Shaping a nanobody against an ABM domain

The surface our nanobody covers belongs to an ABM domain-containing protein from Sordariales. It is largely hydrophobic, made up of an exposed strand edge with helix and loop residues alongside. All structures here are computed rather than measured, and so is every verdict on whether binding gains, loses or holds.

The target: MTVNILAIFTPKPDRVARLEELARECAAHVKDNEPGTLKYQWFKTGTKEQPKIVVYADKDALNAHAVGPKLKWLLEVEKKEQNLAAPLEILPLEQIAGFASRDGAKI

The starting nanobody: EVQLVESGGGLVEAGGSLRLSCVASGLTSSIQTMAWFRQVPGQEREFVSHIYWREGRTYYADSVKGRFTISRDNAKNAMYLQMNELKPDDTAVYYCAAVHYKIIGEALPGLFDFWGQGTQVTVSS

In silico complex, binder last:
């Protein structure tokens, strides 16, 4: 069973680059160490005045907290660095339709 | 570290009212969302309502909307659930939950880090 989560970060305008750095670190870790996470994508959106950084993740939901250890790590970083202009927002998602890869992605 | 203690459960006749309380202690300054869930034996916990701790905005499951009211008292670190027009289907163990981020829309139990022990609500016909 898959749990789908969207997390929305609202960085201060001068901290967007820092959040991008943190996002790259999270993505590298999840790719190398969390094989139960099949989709994990970070995006930048919003405006210059109200920037947003967004991550979509699925998780195979056996035992897990729906929120993985890297999100908890990001919250600890936030306590120290105060990069966000607003609290982190988490949106649970119900999948309606779609696909993740083509059949040719068999390796 | 956050501890949550529920109270106020009991037996009530259908159509009656009951008020649940949840008192939070420990490192409560970073709580962003508090919620009520309920559980019938053999079933998963069902979302009832949540409140954003700082600004007070509320969300309700459709099954309780209009009958239940969630509120908070930040000075007492307490959350309340006023339950009116109770139905036998509202019979469950009610749990208080908390977490350090905002949850948008209907919440899943797996998103919450801190849980109370539960308080039994029984609605007789």
């Amino acid at each position: 069973m898959t749990v789908n989560i969207l997390a929305i970060f609202t960085p201060k305008p001068d901290r967007v680059a820092r959040l991008e750095e943190l996002a790259r670190e999270c993505a590298a870790h999840v790719k190398d160490n969390e094989p139960g996470t099949l989709k994990y994508q970070w995006f930048k959106t919003g405006t210059k005045e109200q920037p947003k950084i967004v991550v979509y993740a699925d998780k195979d939901a056996l035992n897990a907290h729906a929120v993985g250890p890297k999100l908890k790590w990001l919250l600890e970083v936030e306590k120290k660095e105060q990069n966000l202009a607003a609290p982190l927002e988490i949106l649970p998602l119900e999948q309606i339709a779609g696909f993740a890869s083509r059949d040719g992605a068999k390796i | 570290e956050v501890q949550l203690v529920e109270s106020g459960g009991g037996l009530v006749e259908a159509g009656g009212s009951l008020r649940l309380s949840c008192v939070a202690s420990g490192l409560t300054s970073s709580i962003q969302t508090m919620a009520w869930f309920r559980q019938v034996p053999g079933q998963e916990r069902e979302f009832v309502s949540h409140i954003y701790w700082r600004e007070g905005r509320t969300y309700y499951a459709d099954s309780v909307k209009g009958r239940f009211t969630i509120s908070r008292d930040n000075a007492k670190n307490a959350m309340y659930l006023q339950m009116n027009e109770l139905k036998p289907d509202d019979t469950a163990v009610y749990y208080c939950a908390a977490v350090h981020y905002k949850i948008i829309g209907e919440a899943l139990p797996g998103l919450f880090d801190f849980w109370g022990q539960g308080t039994q609500v029984t609605v007789s016909s």

Numbering runs sequentially along each chain, without an antibody scheme. The binder's CDR3 lies along the target's Leu88 to Pro92, where binder Lys102 and Ile104 make backbone hydrogen bonds. From CDR1, Gln32 rests on the target's Pro87. Substitutions are always in the binder, and each trial is built on and compared with the template, our best design so far.

Trial 1. We begin with p.Tyr101Leu, at a CDR3 tyrosine lying against the target's Leu75, Leu88 and Ile90. The substitution is predicted to weaken binding sharply, and the binder cannot be placed reliably. Leucine is hydrophobic, but probably lacks the broad face needed to cover this patch.

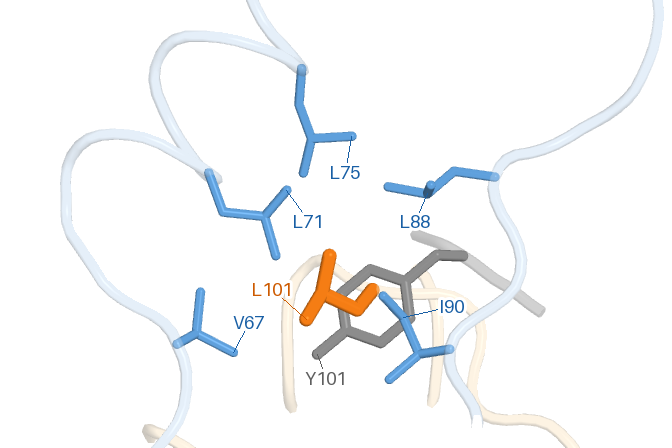
Here is p.Tyr101Leu near Leu75, Leu88 and Ile90, with the old side chain gray, the new one orange and target residues blue. These views use one predicted model apiece and draw its polar contacts as dashes; the text follows the consensus of the predictions, so the two can differ.

Trial 2. Next come p.Ile103Pro and p.Ile104Phe. Ile103 touches the target's Pro92, while Ile104 meets Leu91 and hydrogen-bonds to Ile90. The pair is expected to hurt badly, and no trustworthy complex emerges. Proline may distort the strand pairing, although either substitution could be responsible.

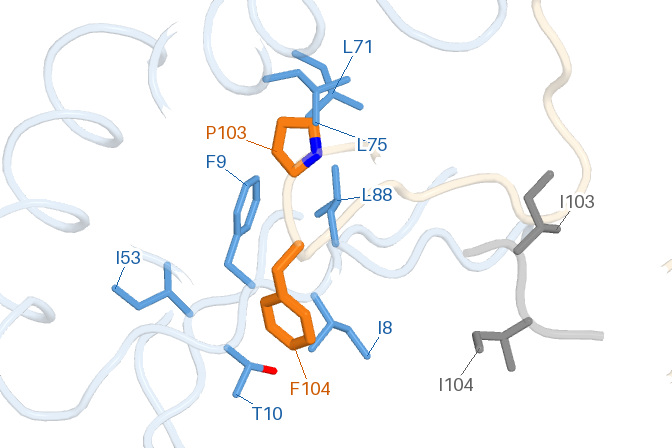
The p.Ile103Pro and p.Ile104Phe variant is overlaid on the template's pose, with target Ile8, Phe9, Thr10 and Leu88.

Trial 3. Now p.Ile103Phe alone changes the side chain against the target's Pro92. This is predicted to impair binding, and the binder's position becomes uncertain. Perhaps a ring fits poorly beside the strand.

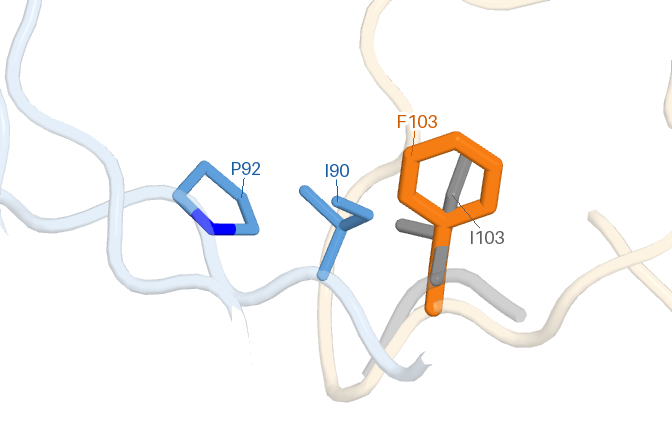
We see p.Ile103Phe beside target Ile90 and Pro92.

Trial 4. Here p.Tyr101Arg accompanies p.Ile104Leu, altering the contacts with the target's Leu75, Leu88 and Ile90, and with Leu91. Binding is predicted to weaken greatly, with no dependable placement. A charge on that hydrophobic patch is the likelier culprit, but the two are not separated.

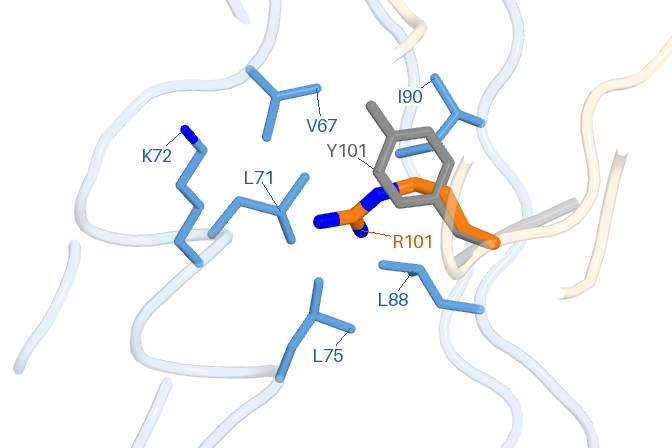
The variant, overlaid on the template's pose, shows p.Tyr101Arg near target Leu75, Leu88 and Ile90.

Trial 5. With p.Tyr101Phe, the ring over the target's Leu75, Leu88 and Ile90 loses its hydroxyl. Predicted binding is about unchanged, and the template stays. Phenylalanine keeps Leu88 and Ile90 and exchanges Leu75 for Val67, suggesting that the ring matters more than the hydroxyl.

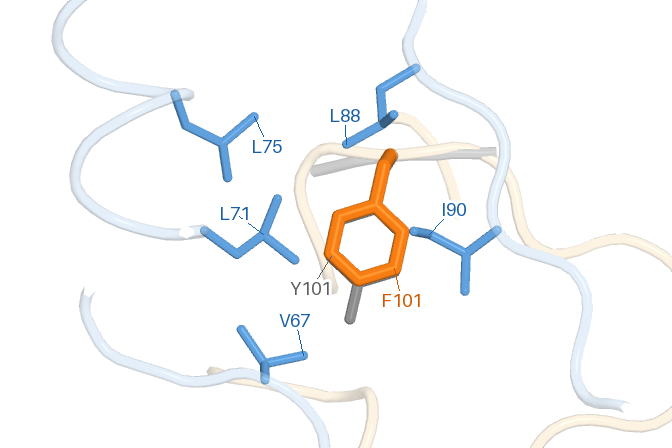
This view shows p.Tyr101Phe among target Val67, Leu75, Leu88 and Ile90.

Trial 6. We replace the same tyrosine through p.Tyr101Ile and add p.Asp113Trp, at a CDR3 aspartate that grazes the target's Lys72. Together they are expected to hurt. Isoleucine retains the tyrosine's three partners and tryptophan leans on Lys72, but binder Leu111 loses Ala66. Reaching the same residues may not mean covering them equally well.

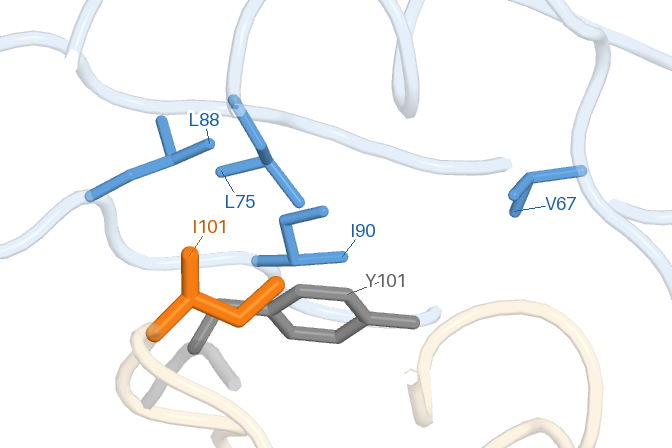
Target Leu75, Leu88 and Ile90 surround p.Tyr101Ile.

Trial 7. In p.Ile103Tyr with p.Ile104Arg, we revisit the residues facing the target's Pro92 and Leu91. The prediction is weaker binding. Tyrosine touches Ile90 and Pro92, and arginine adds a salt bridge to Glu89 while keeping its predecessor's contacts. However, binder Leu111 loses Ile90, possibly crowded out by the ring.

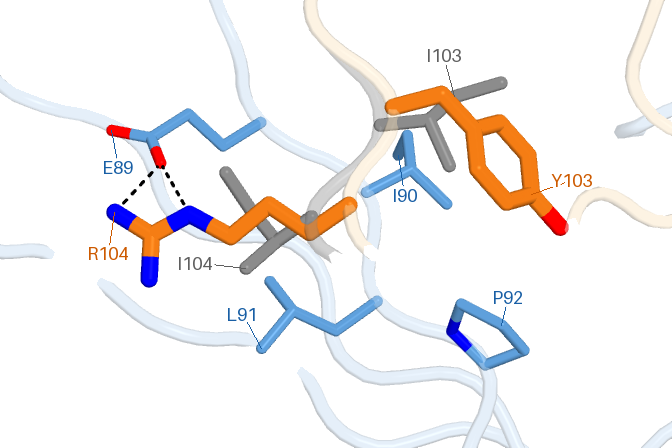
Here p.Ile103Tyr and p.Ile104Arg appear along target Glu89 to Pro92.

Trial 8. The substitution p.Leu111Ala shortens a CDR3 side chain that contacts the target's Ala66, Ile90 and Pro92. It is predicted to impair binding severely, leaving the arrangement of the complex unresolved. A methyl group presumably cannot fill the space among those residues.

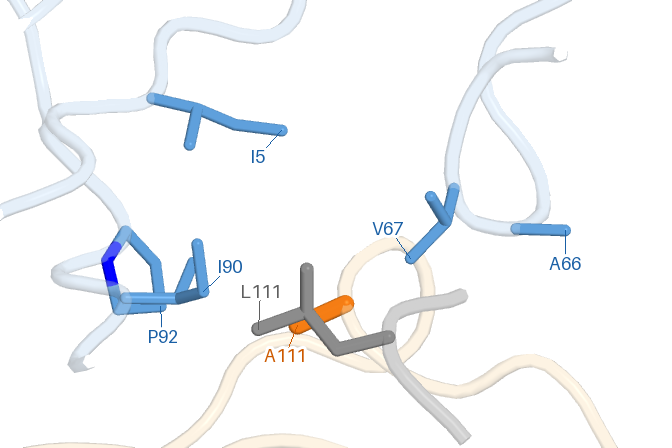
We see p.Leu111Ala near target Ala66, Ile90 and Pro92.

Trial 9. With p.Leu108Ile, we move the branch point of a CDR3 side chain resting on the target's Pro92. This is predicted to strengthen binding, and it enters the template. Isoleucine only brushes Val3, Ala66 and Pro92, so the contacts do not explain the gain.

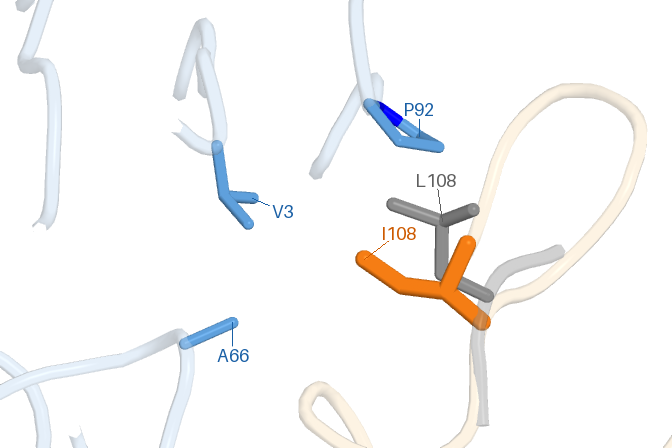
Target Val3, Ala66 and Pro92 are drawn around p.Leu108Ile.

Trial 10. We combine p.Ser30Gly, at a CDR1 serine with no lasting target contact, and p.Ile103Thr, at a residue now lightly touching the target's Ile90 and Pro92. The combination is expected to hurt. Glycine makes no stable contact, and threonine grazes only Ile90. Lost hydrophobic surface or a looser CDR1 could account for it.

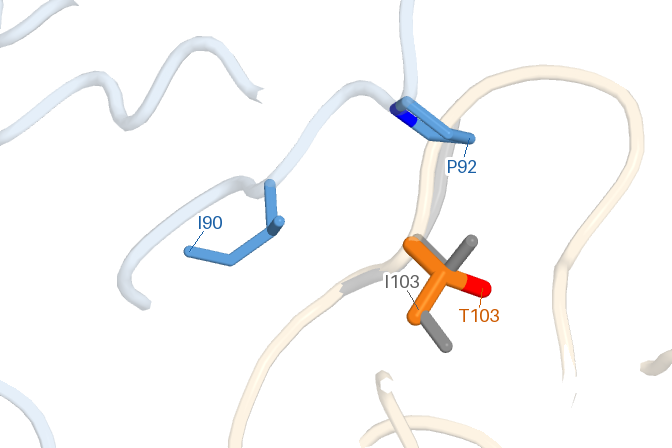
This view shows p.Ile103Thr with target Ile90 and Pro92.

Trial 11. Next are p.Gly110Gln and p.Asp113Ala. In the template, the glycine skims the target's His65, Ala66 and Val67, and the aspartate skims Lys72. Binding is predicted to improve, and both are carried forward. Glutamine reaches Val3 and makes a backbone hydrogen bond with Ala66, alanine has no persistent partner, and binder Ile108 settles onto Pro92. The loop may be better seated, though neither substitution can take sole credit.

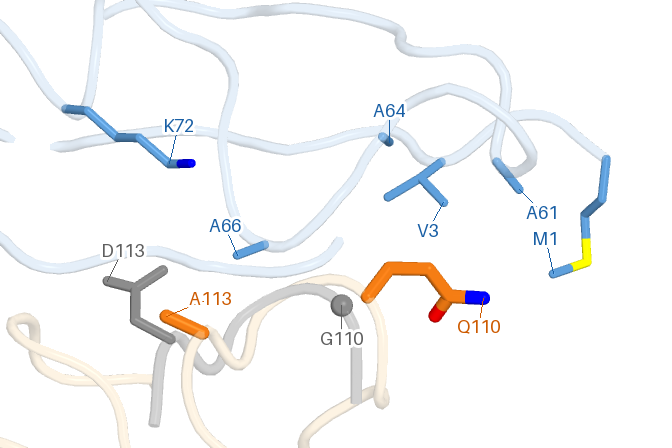
Here are p.Gly110Gln and p.Asp113Ala with target Val3, Ala64, Ala66 and Lys72.

Trial 12. Now p.Ile103Tyr joins p.Leu111Ile. Both original residues face the target's Ile90 and Pro92, the isoleucine loosely and the leucine closely. A large loss of binding is predicted, with no credible docking. Reshaping two side chains that share a surface may spoil their fit.

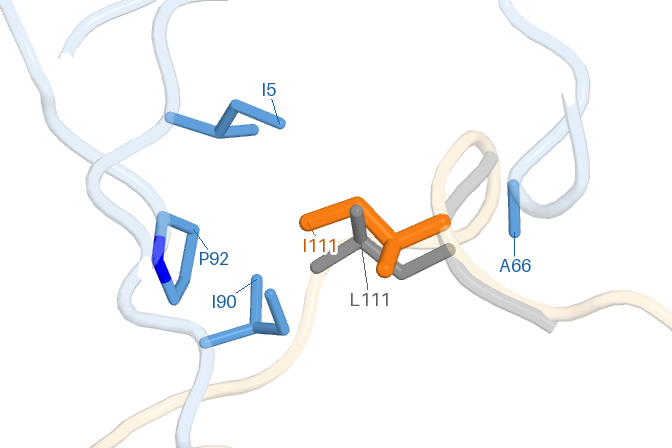
We see p.Leu111Ile near target Ile5, Ala66, Ile90 and Pro92.

Trial 13. We try p.Ser30Asn, where the serine stays clear of the target, with p.Glu106Gln, where a CDR3 glutamate grazes the target's Pro92. The pair is expected to make little difference and is not kept. Asparagine reaches Lys79, and glutamine still grazes Pro92. Both positions seem peripheral.

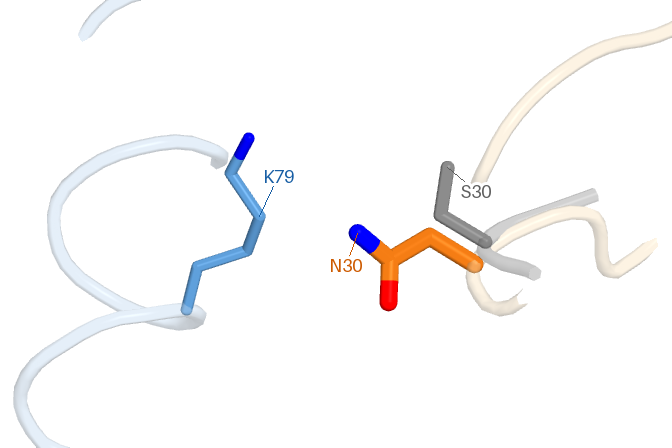
Target Lys79 is drawn beside p.Ser30Asn.

Trial 14. Here p.Leu111Phe enlarges the residue against the target's Ile90 and Pro92, and p.Ala113Arg replaces one without a regular partner. These are predicted to weaken binding. Phenylalanine adds Ile5 and Leu91, but binder Ile108 loses Pro92. Arginine meets Val67 and Lys72, whose charge it shares. Crowding or repulsion may outweigh the added contacts.

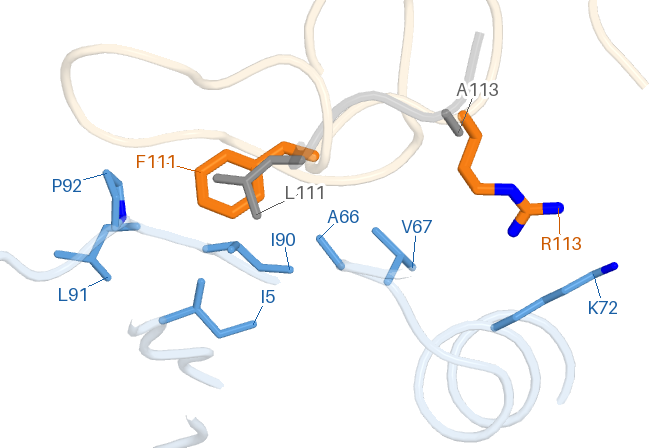
This view shows p.Leu111Phe and p.Ala113Arg with target Ile5, Val67, Lys72 and Ile90 to Pro92.

Trial 15. We pair p.Val99Ala, at a CDR3 valine that does not engage the target, with p.Ile104Leu, where isoleucine lies against the target's Glu89 and Leu91 and hydrogen-bonds to Ile90. The two are expected to help, and both join the template. Neither position changes partners, so the cause is unclear. Leucine's acceptance here does point to the arginine as the problem in trial 4.

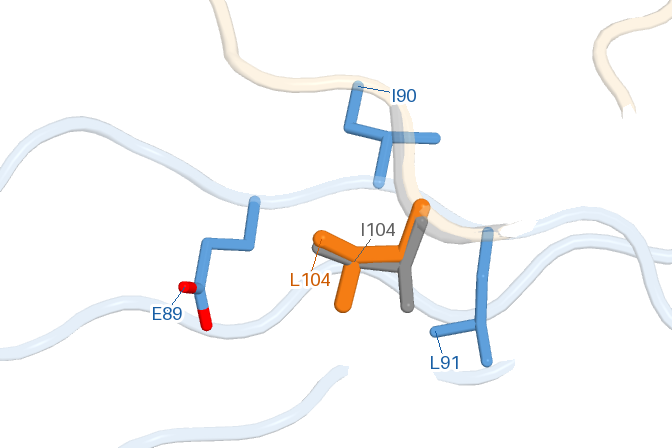
Here p.Ile104Leu lies along target Glu89, Ile90 and Leu91.

Trial 16. Next come p.Gln110Trp and p.Phe112Arg in CDR3. The glutamine now rests on the target's Ala64, and the phenylalanine brushes Val67. The pair is predicted to impair binding greatly. Tryptophan finds no lasting partner, while arginine lies against Val67, Leu71 and the like-charged Lys72. Binder Leu111 trades Ile90 and Pro92 for Ile5, suggesting a displaced loop.

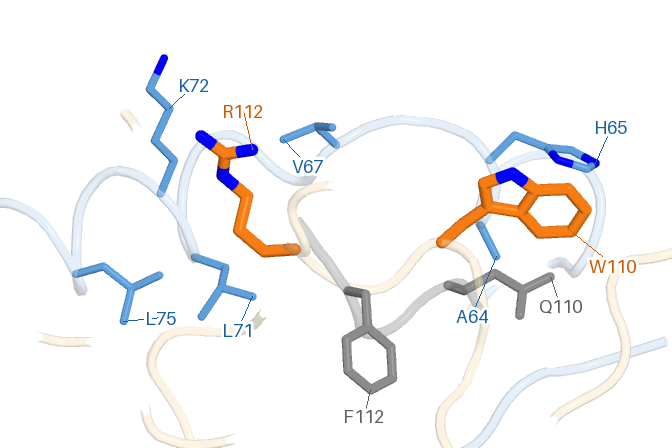
With the template overlaid on the new pose, p.Gln110Trp and p.Phe112Arg appear near target Ala64, Val67, Leu71 and Lys72.

Trial 17. With p.Gln32Trp and p.Tyr101Met, we change the residue on the target's Pro87 and the ring now spanning Leu71, Leu75, Leu88 and Ile90. This is expected to hurt considerably. Tryptophan keeps Pro87, but methionine holds only Leu88 and Ile90. Binder Lys102 loses Pro87, while Ile103 gains Pro92. Losing the ring's reach to the helix plausibly contributes.

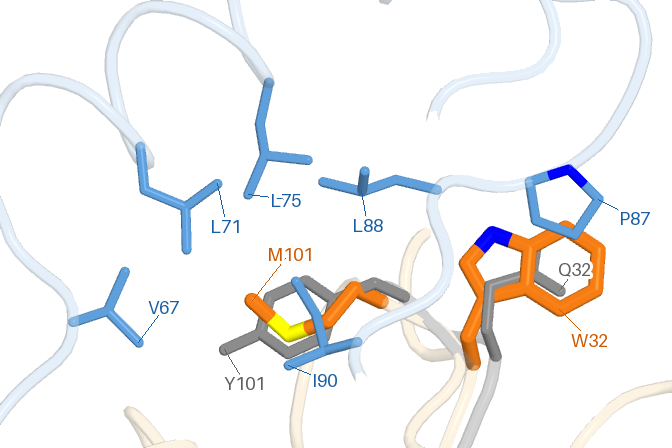
We see p.Gln32Trp and p.Tyr101Met with target Leu71, Leu75, Pro87, Leu88 and Ile90.

Trial 18. We combine p.Ile103Phe and p.Phe112Gln, at residues in light contact with the target's Ile90 and Val67, respectively. Much weaker binding is predicted, and the binder has no convincing position. Phenylalanine at 103 was already unfavorable alone, and removing the ring at 112 may add to the cost.

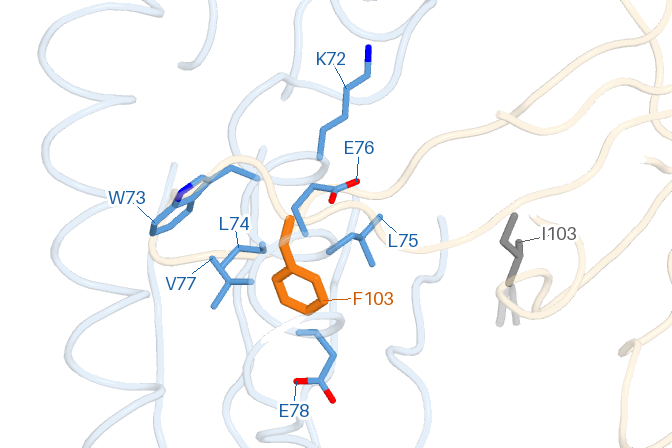
The variant, overlaid on the template's pose, shows p.Ile103Phe with target Lys72 to Glu78.

The best design overall comes from trial 15 and carries p.Val99Ala, p.Ile104Leu, p.Leu108Ile, p.Gly110Gln and p.Asp113Ala. It is predicted to bind far better than the starting nanobody, with moderate confidence in the modelled interface.

Its sequence: EVQLVESGGGLVEAGGSLRLSCVASGLTSSIQTMAWFRQVPGQEREFVSHIYWREGRTYYADSVKGRFTISRDNAKNAMYLQMNELKPDDTAVYYCAAAHYKILGEAIPQLFAFWGQGTQVTVSS

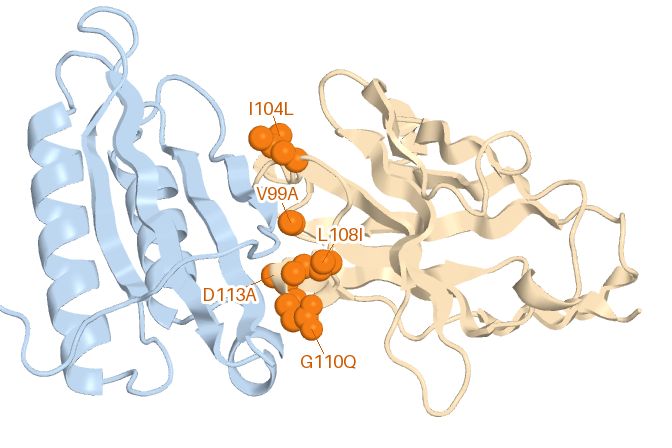
The final complex has the target pale blue, the binder pale orange and the substituted side chains as orange spheres.

So what does this target want? The predictions favor a CDR3 that pairs with the strand edge, with binder Lys102 and Leu104 hydrogen-bonding through their backbones to the target's Leu88 and Ile90. They favor an aromatic ring at binder position 101, tyrosine or phenylalanine, over the hydrophobic patch around Leu88 and Ile90, and leucine at 111 against Ile90 and Pro92.

Around that core, they prefer branched aliphatic side chains: isoleucine at 103, leucine at 104 against Glu89 and Leu91, and isoleucine at 108 on Pro92. Binder Gln32 covers Pro87 and Gln110 covers Ala64, although Gln110, like Leu104, Ala99 and Ala113, was only accepted as part of a pair.

The predictions argue against removing the ring at 101, adding one at 103, or shrinking 111. With less certainty, since these came in pairs, they also disfavor reshaping 111 or placing arginine near the target's Lys72. Extra contacts, even a salt bridge, bring no predicted benefit in the trials where the existing hydrophobic fit is disturbed.